Substitutions in a nanobody against Ena/VASP-like protein

Target, Ena/VASP-like protein: MASGSSICQARASVMVYDDTSKKWVPIKPGQQGFSRINIYHNTATNTFRVVGVKLQDQQVVINYSIVKGLKYNQATPTFHQWRDARQVYGLNFASKEEATTFSNAMLFALNIMNSQDGGK

Starting nanobody (VHH): QVQLVESGGGVVQPGRSLRLSCAASGFLFGIITMGWYRQAPGKQRELVASILVSDGSKNYADSVKGRFTISRDNSKNTMYLQMNSLKPEDTAVYYCATTILRGDKIYKYWGQGTQVTVSS

In silico complex, binder last:
Amino acid sequence: MASGSSICQARASVMVYDDTSKKWVPIKPGQQGFSRINIYHNTATNTFRVVGVKLQDQQVVINYSIVKGLKYNQATPTFHQWRDARQVYGLNFASKEEATTFSNAMLFALNIMNSQDGGK
Amino acid sequence: QVQLVESGGGVVQPGRSLRLSCAASGFLFGIITMGWYRQAPGKQRELVASILVSDGSKNYADSVKGRFTISRDNSKNTMYLQMNSLKPEDTAVYYCATTILRGDKIYKYWGQGTQVTVSS
Repeated sequence: MASGSSICQARASVMVYDDTSKKWVPIKPGQQGFSRINIYHNTATNTFRVVGVKLQDQQVVINYSIVKGLKYNQATPTFHQWRDARQVYGLNFASKEEATTFSNAMLFALNIMNSQDGGK
Repeated sequence: QVQLVESGGGVVQPGRSLRLSCAASGFLFGIITMGWYRQAPGKQRELVASILVSDGSKNYADSVKGRFTISRDNSKNTMYLQMNSLKPEDTAVYYCATTILRGDKIYKYWGQGTQVTVSS
């Protein structure tokens, strides 16, 4: 593929932490189930993006720019999370193997982005 | 910028077959999904079949499994829907659609629709 090539794929449910209820809830209200989660690499800009597409209806449920300094927490072998100023995001993976595949790609992406400034 | 043109609709008797085509043109860079949707009178538009471009996986609505086959010809930027064993309940306007990642945004493009009518 041209710019936007996928560097990994994994099945996960996409969750956000609801501060009001103190619970993890699906990122799209009322929609539960697995999505295919890809990390796309834009080679022209050397940037990375998490895109999740719901398996049942092919709707995009997450479209997240991976930013320099993102702290990716592998809370359990099958549940990983990160946050920004607005929300805490969680991925509940279908298997440990898929979780490991995704986290390796995320760490690769973060390593690439962090080293872009290191040439000084 | 992206155009999708459906063809192959018509009026057929129950049990017959039709093949829909979707020709895509324009700037077709960064495709995430390609799929067929349908809308019967008085009903909401529903997903019929789709392809996730990253791994080629296909998804079908339960009502069409075993009867419909989605396929894609990358060399011609054309998507097909082979519809076998057609039933009156398959009567609808059929739309092709694509989801495209451009930079940090995701866009959805729709064709104009083609009518399929199954009646004796």

The site on the target combines strand residues, including Gln9, Arg36, Asn38, Tyr40, Val51, Val53 and Asn63, with loop residues at the N-terminus, from Leu55 to Gln58, and at Val60. All structures and outcomes here come from computer prediction, and none is measured.

Numbering is sequential along each chain and follows no antibody scheme. Substitutions are always in the binder, whose variable loops are CDR1, CDR2 and CDR3. Each candidate is built on and compared with the template, the best design so far. The first template is the starting nanobody, which has no reliably predicted position on the target.

1. Q: What does Lys105→Tyr do in CDR3, where the lysine has no dependable contacts? A: The ranking is essentially unchanged, and the template stays. Trading a positive charge for an aromatic ring leaves the binder's placement uncertain.

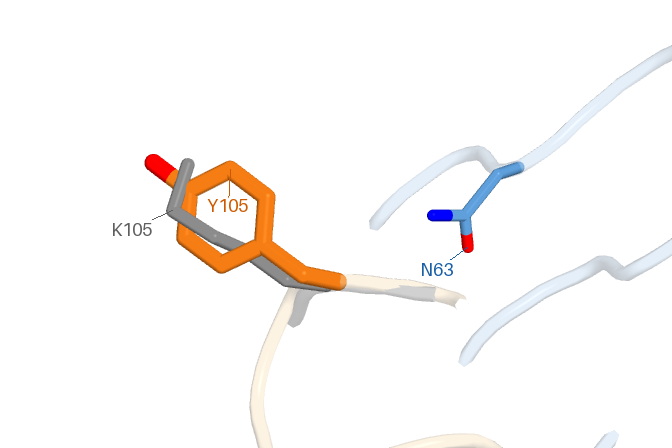
Lys105→Tyr near target Asn63, with the old side chain in gray, the new one in orange and target residues in blue. Each close-up shows one of several predicted models, with close polar atoms joined by dashes; some don't hold up in repeat predictions, and the text doesn't count them.

2. Q: Binder Thr33 in CDR1 has no established partner either. How does Thr33→Gln fare? A: It ranks worse. The longer polar side chain brings no trustworthy pose, so contacts cannot explain the drop.

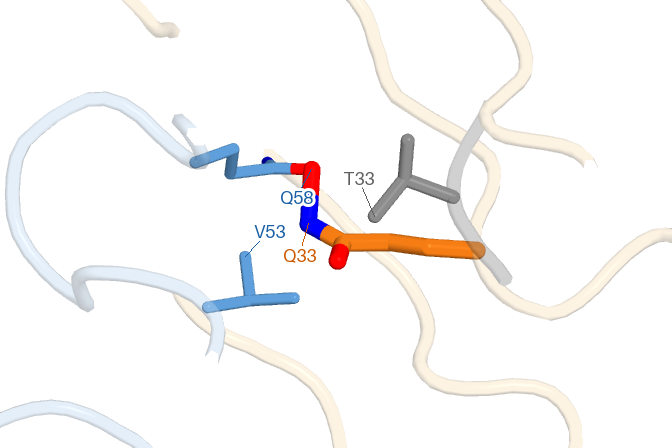
Thr33→Gln, shown with target Val53 and Gln58.

3. Q: Ser54→Arg puts a long, charged side chain in CDR2, replacing a serine whose contacts are undefined. What follows? A: Computed binding goes down, and the complex remains unresolved. Size or charge could be responsible.

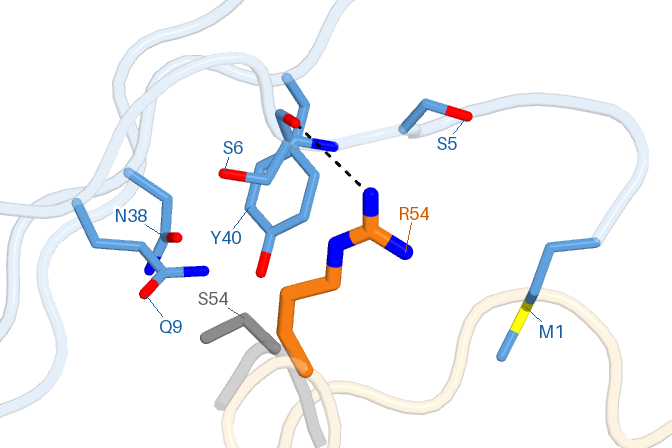
Ser54→Arg, with target residues including Gln9, Asn38 and Tyr40.

4. Q: What about Ser54→Asn, which exchanges the same serine for a neutral amide? A: This candidate also ranks worse and has no settled placement. Charge alone therefore seems an insufficient explanation, and the position may prefer something as small as serine.

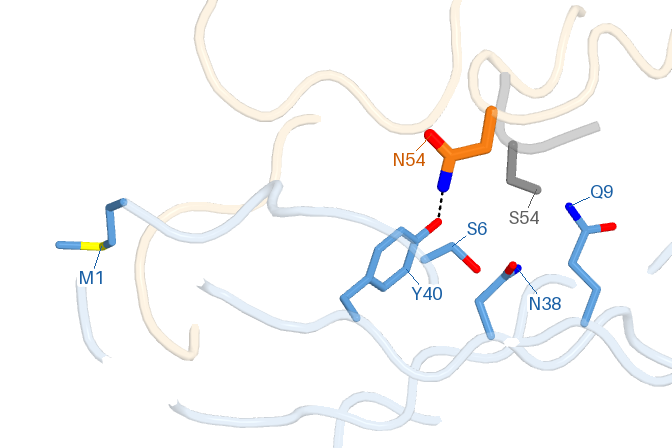
Ser54→Asn, with target residues including Ser6, Asn38 and Tyr40.

5. Q: Phe29→Ser + Ile32→Leu + Ser54→Pro alters CDR1 and CDR2 at residues without reliable contacts. Which way does the ranking go? A: It goes down. No convincing pose emerges, and the effects of the substitutions cannot be separated.

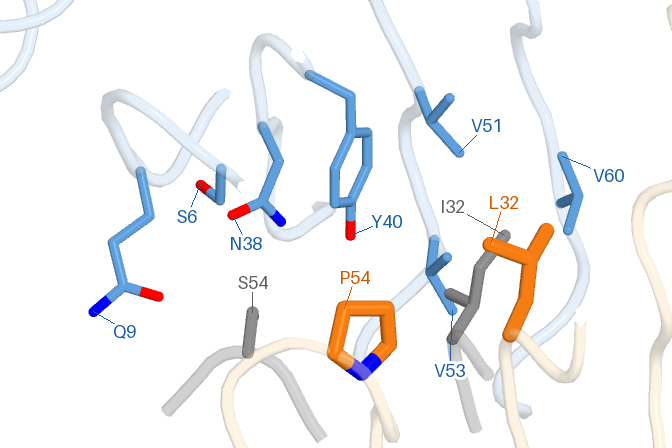
Ser54→Pro and Ile32→Leu, with target residues including Asn38, Tyr40 and Val51.

6. Q: Ile32→Tyr replaces a branched CDR1 side chain, its partners unknown, with an aromatic ring. What is the result? A: The candidate ranks worse than the template. Its position on the target is too uncertain to supply a structural reason.

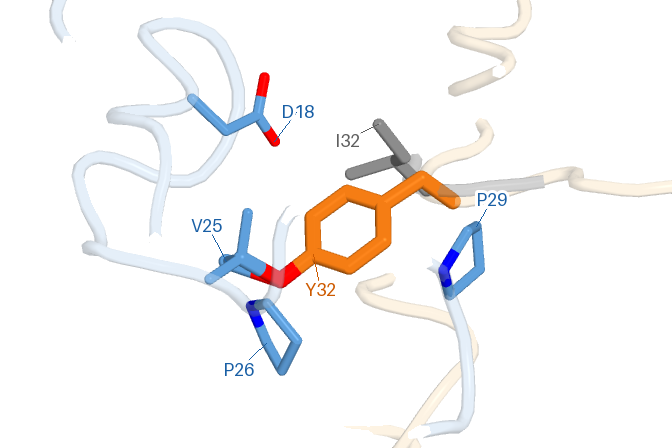
Ile32→Tyr, with the old binder laid onto the new pose beside target Asp18, Val25, Pro26 and Pro29.

7. Q: Leu101→Ile moves a methyl branch in CDR3, where the leucine has no assignable contacts. What happens? A: Computed binding goes up, and this candidate becomes the template. The binder now has a credible pose, with its Ile101 against target Val51, Val60 and Asn63. Branching nearer the backbone may suit this largely hydrophobic patch or restrict the loop's shape.

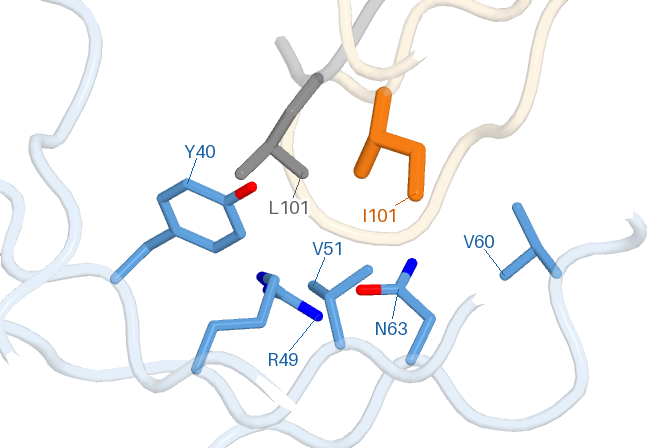
Leu101→Ile, with target residues including Val51, Val60 and Asn63.

8. Q: Binder Thr33 rests on target Gln58, binder Ser54 hydrogen-bonds to target Asn38, and binder Ile101 meets the patch just described. How does Thr33→Val + Ser54→Pro + Ile101→Leu compare? A: It ranks worse, and the pose becomes uncertain again. Restoring leucine plausibly contributes, but two hydroxyl groups disappear with it, so the cause is not isolated.

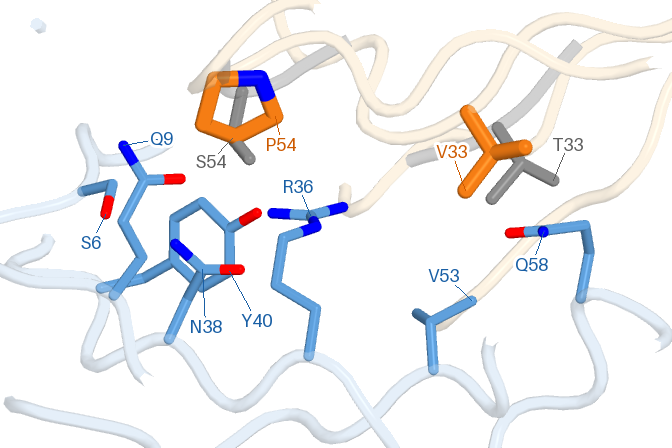
Ser54→Pro and Thr33→Val, with target residues including Asn38, Val53 and Gln58.

9. Q: In CDR2, binder Leu52 lies against target Arg36 and Val53. What does Leu52→Tyr do? A: The modelled interface improves, and the tyrosine is carried forward. It still leans on target Arg36 and adds a hydrogen bond to target Gln58, suggesting that a ring with a polar tip suits this spot. Elsewhere, binder Tyr37 hydrogen-bonds to the backbone of target Asp57, binder Ser57 bonds to target Arg36, and binder Leu47 meets target Gln58. Binder Asp55, Asn59 and Ile101 lose contacts with target Gln9, Gln56 and Asn63, respectively.

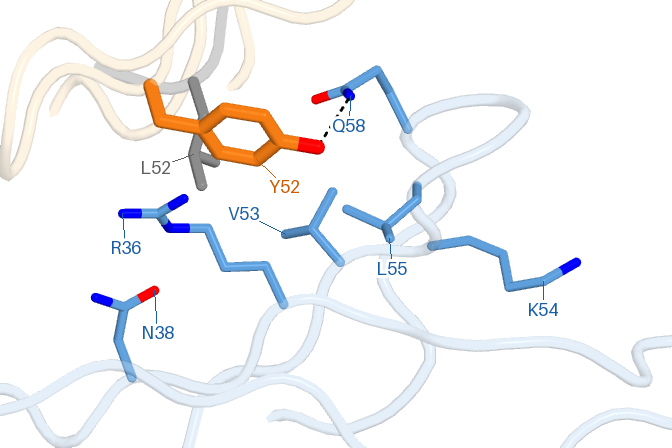
Leu52→Tyr, with target residues including Arg36, Val53 and Gln58.

10. Q: Binder Ile32 sits against target Tyr40. What is the effect of Ile32→Leu alone? A: Computed binding falls sharply, and the binder can no longer be placed with confidence. The two side chains match in size and are both hydrophobic, so isoleucine's particular shape probably matters. That would also fit the earlier result with tyrosine.

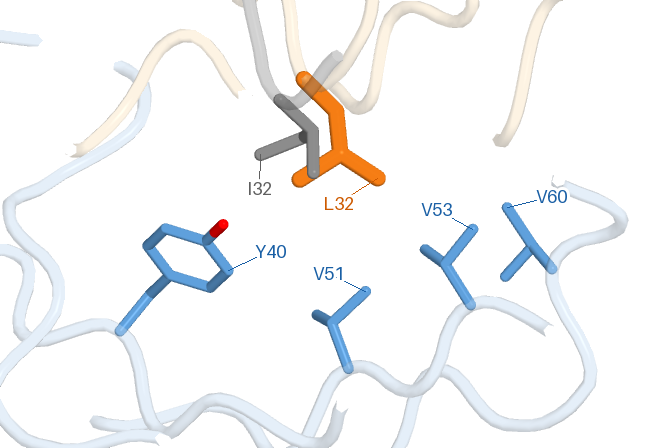
Ile32→Leu, shown with target Tyr40, Val51, Val53 and Val60.

11. Q: Binder Phe29 contacts target Ala2, binder Gly30 grazes target Ser3, and binder Arg102 has no consistent partner. How does Phe29→Met + Gly30→Tyr + Arg102→His fare? A: The modelled interface deteriorates. Binder Met29 only brushes target Ala2 and Gly4, binder Tyr30 lies on target Ser3 and Gly4, and the histidine finds no lasting contact. Binder Tyr52 and Ser54 gain hydrogen bonds to target Asn38 and Gln9, respectively. However, binder Ile32 leaves target Tyr40, and binder Ile101 leaves target Val51 and Val60. The lost hydrophobic packing may outweigh the polar gains.

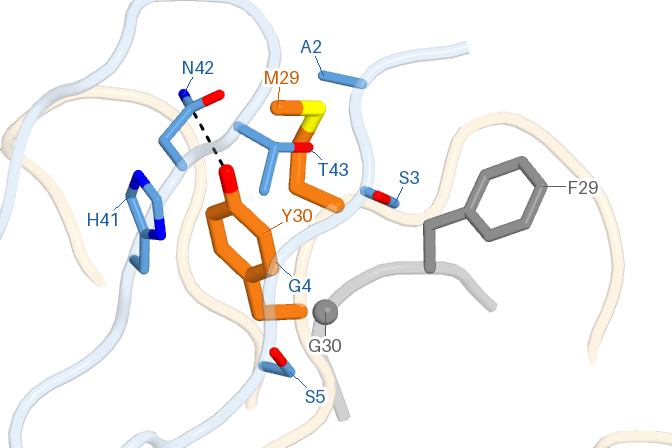
Gly30→Tyr and Phe29→Met, with target residues including Ala2, Ser3 and Gly4.

12. Q: Binder Val53 in CDR2 makes no persistent contact with the target. What comes of Val53→Leu? A: The candidate ranks better and becomes the template. The leucine has no regular partner either, although binder Ile101 regains target Asn63. Direct contacts at the substituted position do not explain the gain, which may reflect a change in how the loops sit.

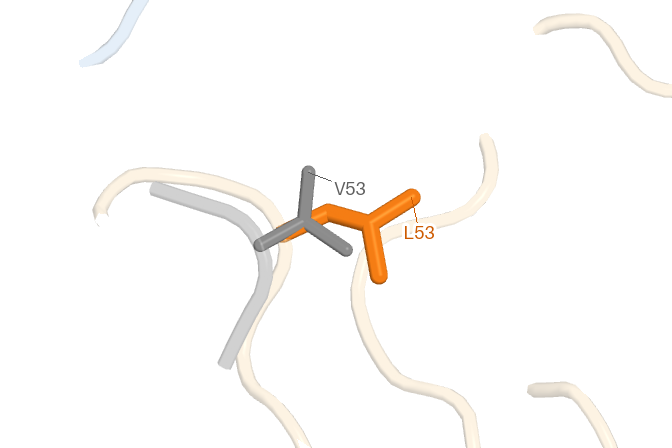
Val53→Leu, with no target residue close enough to be drawn.

13. Q: Binder Ser54 hydrogen-bonds to target Asn38. What does Ser54→Pro do by itself? A: It ranks far worse, with no dependable pose. Proline removes both the hydroxyl and the backbone NH, and it constrains the loop. Together with the arginine and asparagine results, this suggests a need for a small hydrogen-bonding residue.

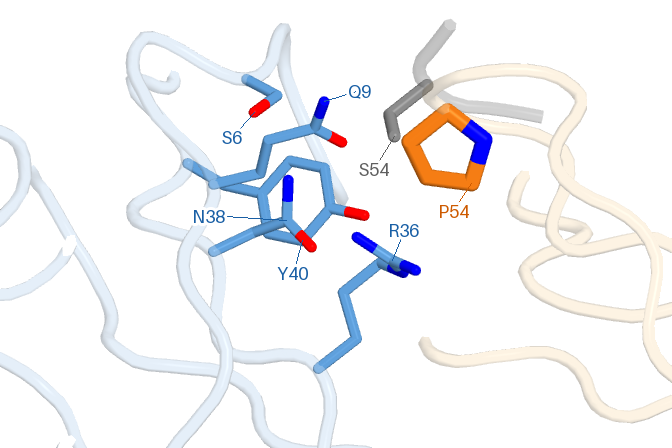
Ser54→Pro, with target residues including Gln9, Arg36 and Asn38.

14. Q: Binder Ile32 and Ile106 rest on target Tyr40 and Val60, respectively, while binder Thr33 skims target Gln58. What follows from Ile32→Pro + Thr33→Gln + Ile106→Leu? A: The modelled interface deteriorates badly, leaving no contacts that can be trusted. The sensitivity of binder position 32 makes proline a suspect, and the glutamine has already ranked worse alone. The effect of Ile106→Leu itself remains unknown.

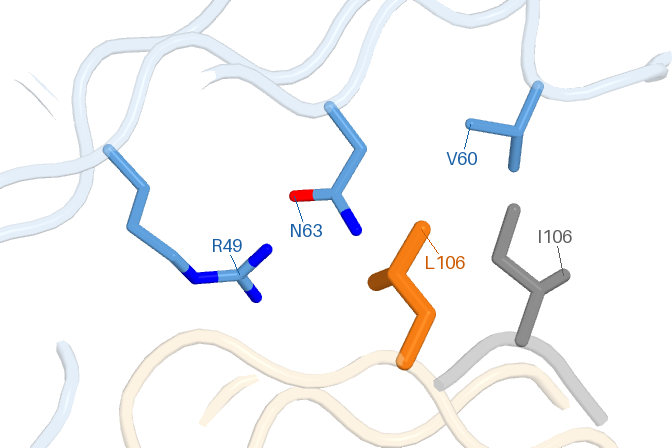
Ile106→Leu, shown with target Arg49, Val60 and Asn63.

15. Q: In this template, binder Asn59 in CDR2 hydrogen-bonds to the backbone of target Leu55. How does Asn59→Val compare? A: Computed binding rises greatly, and the valine joins the template. It makes only glancing contact with target Leu55 and Gln58, and binder Tyr37 loses its bond to the backbone of target Asp57. These contacts do not account for so large a gain. One possibility is that valine, which favors extended backbones, steadies this part of the binder.

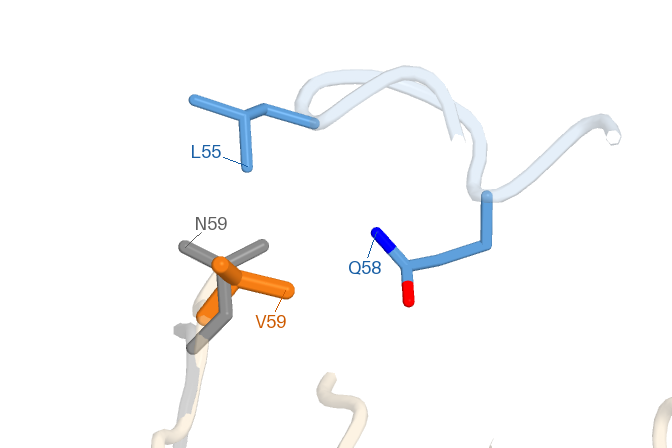
Asn59→Val, shown with target Leu55 and Gln58.

16. Q: Binder Phe29 lies against target Met1, binder Asp55 forms a salt bridge with target Arg36, and binder Thr99 lightly touches target Gln58 and Val60. What does Phe29→Val + Asp55→Phe + Thr99→Tyr do? A: The candidate ranks far worse, and its placement is unreliable. Phenylalanine cannot keep the salt bridge, and tyrosine may crowd the interface, but neither explanation is tested separately.

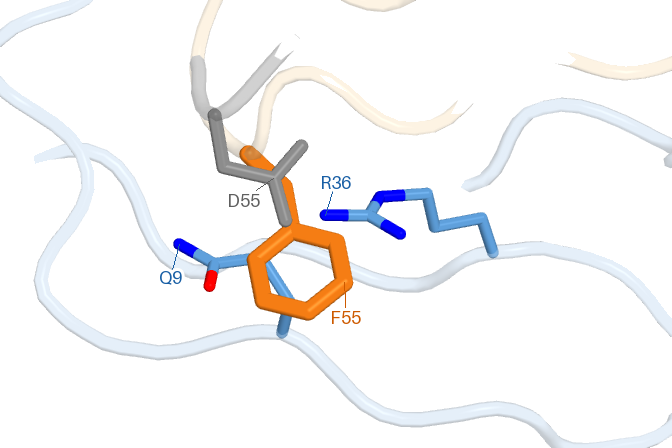
Asp55→Phe, with the candidate laid onto the template's pose beside target Gln9 and Arg36.

17. Q: In CDR1, binder Leu28 has no stable partner, while binder Phe29 and Ile32 meet target Met1 and Tyr40, respectively. What happens with Leu28→Ile + Phe29→Leu + Ile32→Thr? A: Computed binding drops steeply, and no clear pose survives. Threonine branches like isoleucine but is smaller and polar, so it may fit target Tyr40 poorly. The other substitutions could also contribute.

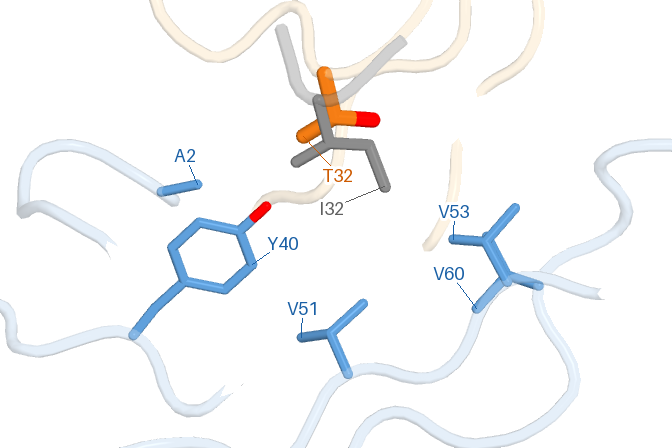
Ile32→Thr, with target residues including Tyr40, Val51 and Val53.

18. Q: Binder Ile31 and Met34 in CDR1 and Arg102 in CDR3 all lack lasting contacts with the target. How does Ile31→Val + Met34→Ile + Arg102→Lys fare? A: It ranks better, and all three substitutions are kept. Binder Val31 nestles against target Met1 and Ala2 and forms backbone-to-backbone hydrogen bonds with target Ala2 and Gly4. Binder Ile34 and Leu28 contact target Met1, and the backbones of binder Leu28 and Gly30 bond to that of target Ala2. The lysine has no steady partner. Meanwhile, binder Phe29 gives up target Met1, and binder Ile101 loses target Val60 and Asn63. Pairing with the target's N-terminus probably outweighs these losses, though no single substitution can take the credit.

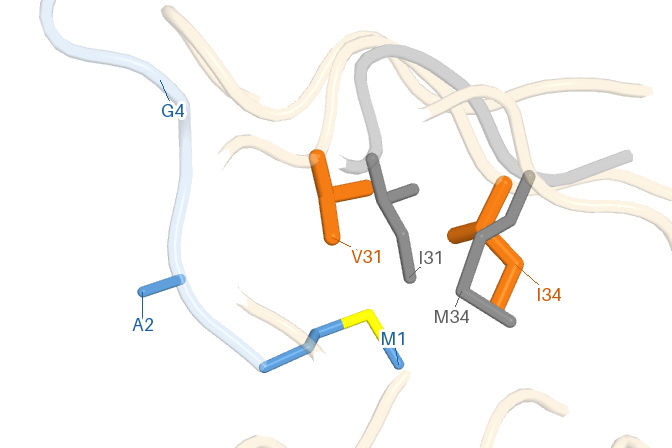
Ile31→Val and Met34→Ile, shown with target Met1, Ala2 and Gly4.

Candidate 18 is the best design overall. It carries Ile31→Val + Met34→Ile + Leu52→Tyr + Val53→Leu + Asn59→Val + Leu101→Ile + Arg102→Lys, ranks far better than the starting nanobody, and has a confidently predicted interface.

Final sequence: QVQLVESGGGVVQPGRSLRLSCAASGFLFGVITIGWYRQAPGKQRELVASIYLSDGSKVYADSVKGRFTISRDNSKNTMYLQMNSLKPEDTAVYYCATTIIKGDKIYKYWGQGTQVTVSS

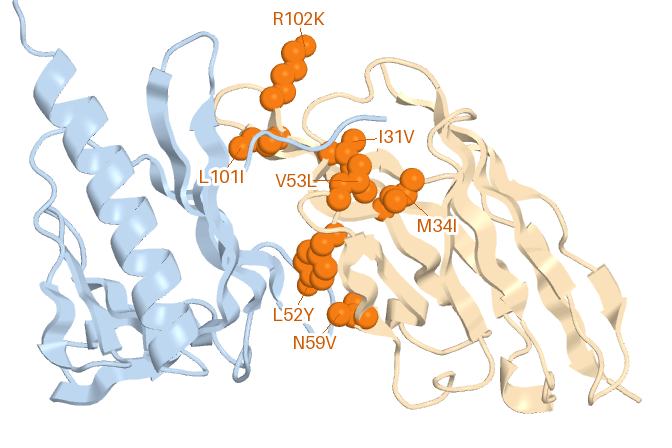
The whole final complex, with the target in pale blue, the binder in pale orange and side chains that differ from the start as orange spheres.

In CDR1, the predictions favor hydrophobic side chains around target Met1 and Ala2, supplied by binder Leu28, Phe29, Val31 and Ile34, along with a backbone able to pair with the target's N-terminus. They also favor isoleucine at binder position 32, against target Tyr40.

In CDR2, they favor matching the target's polar groups. Binder Tyr52 offers a ring to target Arg36 and a hydrogen bond to target Gln58, which binder Ser50 also bonds to. The small binder Ser54 reaches target Asn38, while the acidic binder Asp55 and nearby Ser57 engage target Arg36. Aliphatic residues are preferred alongside them, with leucine at binder position 53 and especially valine at 59, although contacts explain those gains poorly.

In CDR3, the predictions favor branched hydrophobic residues near target Val51, Val60 and Asn63. Binder Ile101 first brings a credible pose there, and binder Ile106 covers that patch in the final model.

The predictions argue against replacing binder Ile32, even with leucine, against glutamine at binder position 33, and against a larger residue or proline at 54. Removing the charge of binder Asp55 or adding bulk at binder positions 30 and 99 also looks unfavorable, though that evidence comes only from combined substitutions.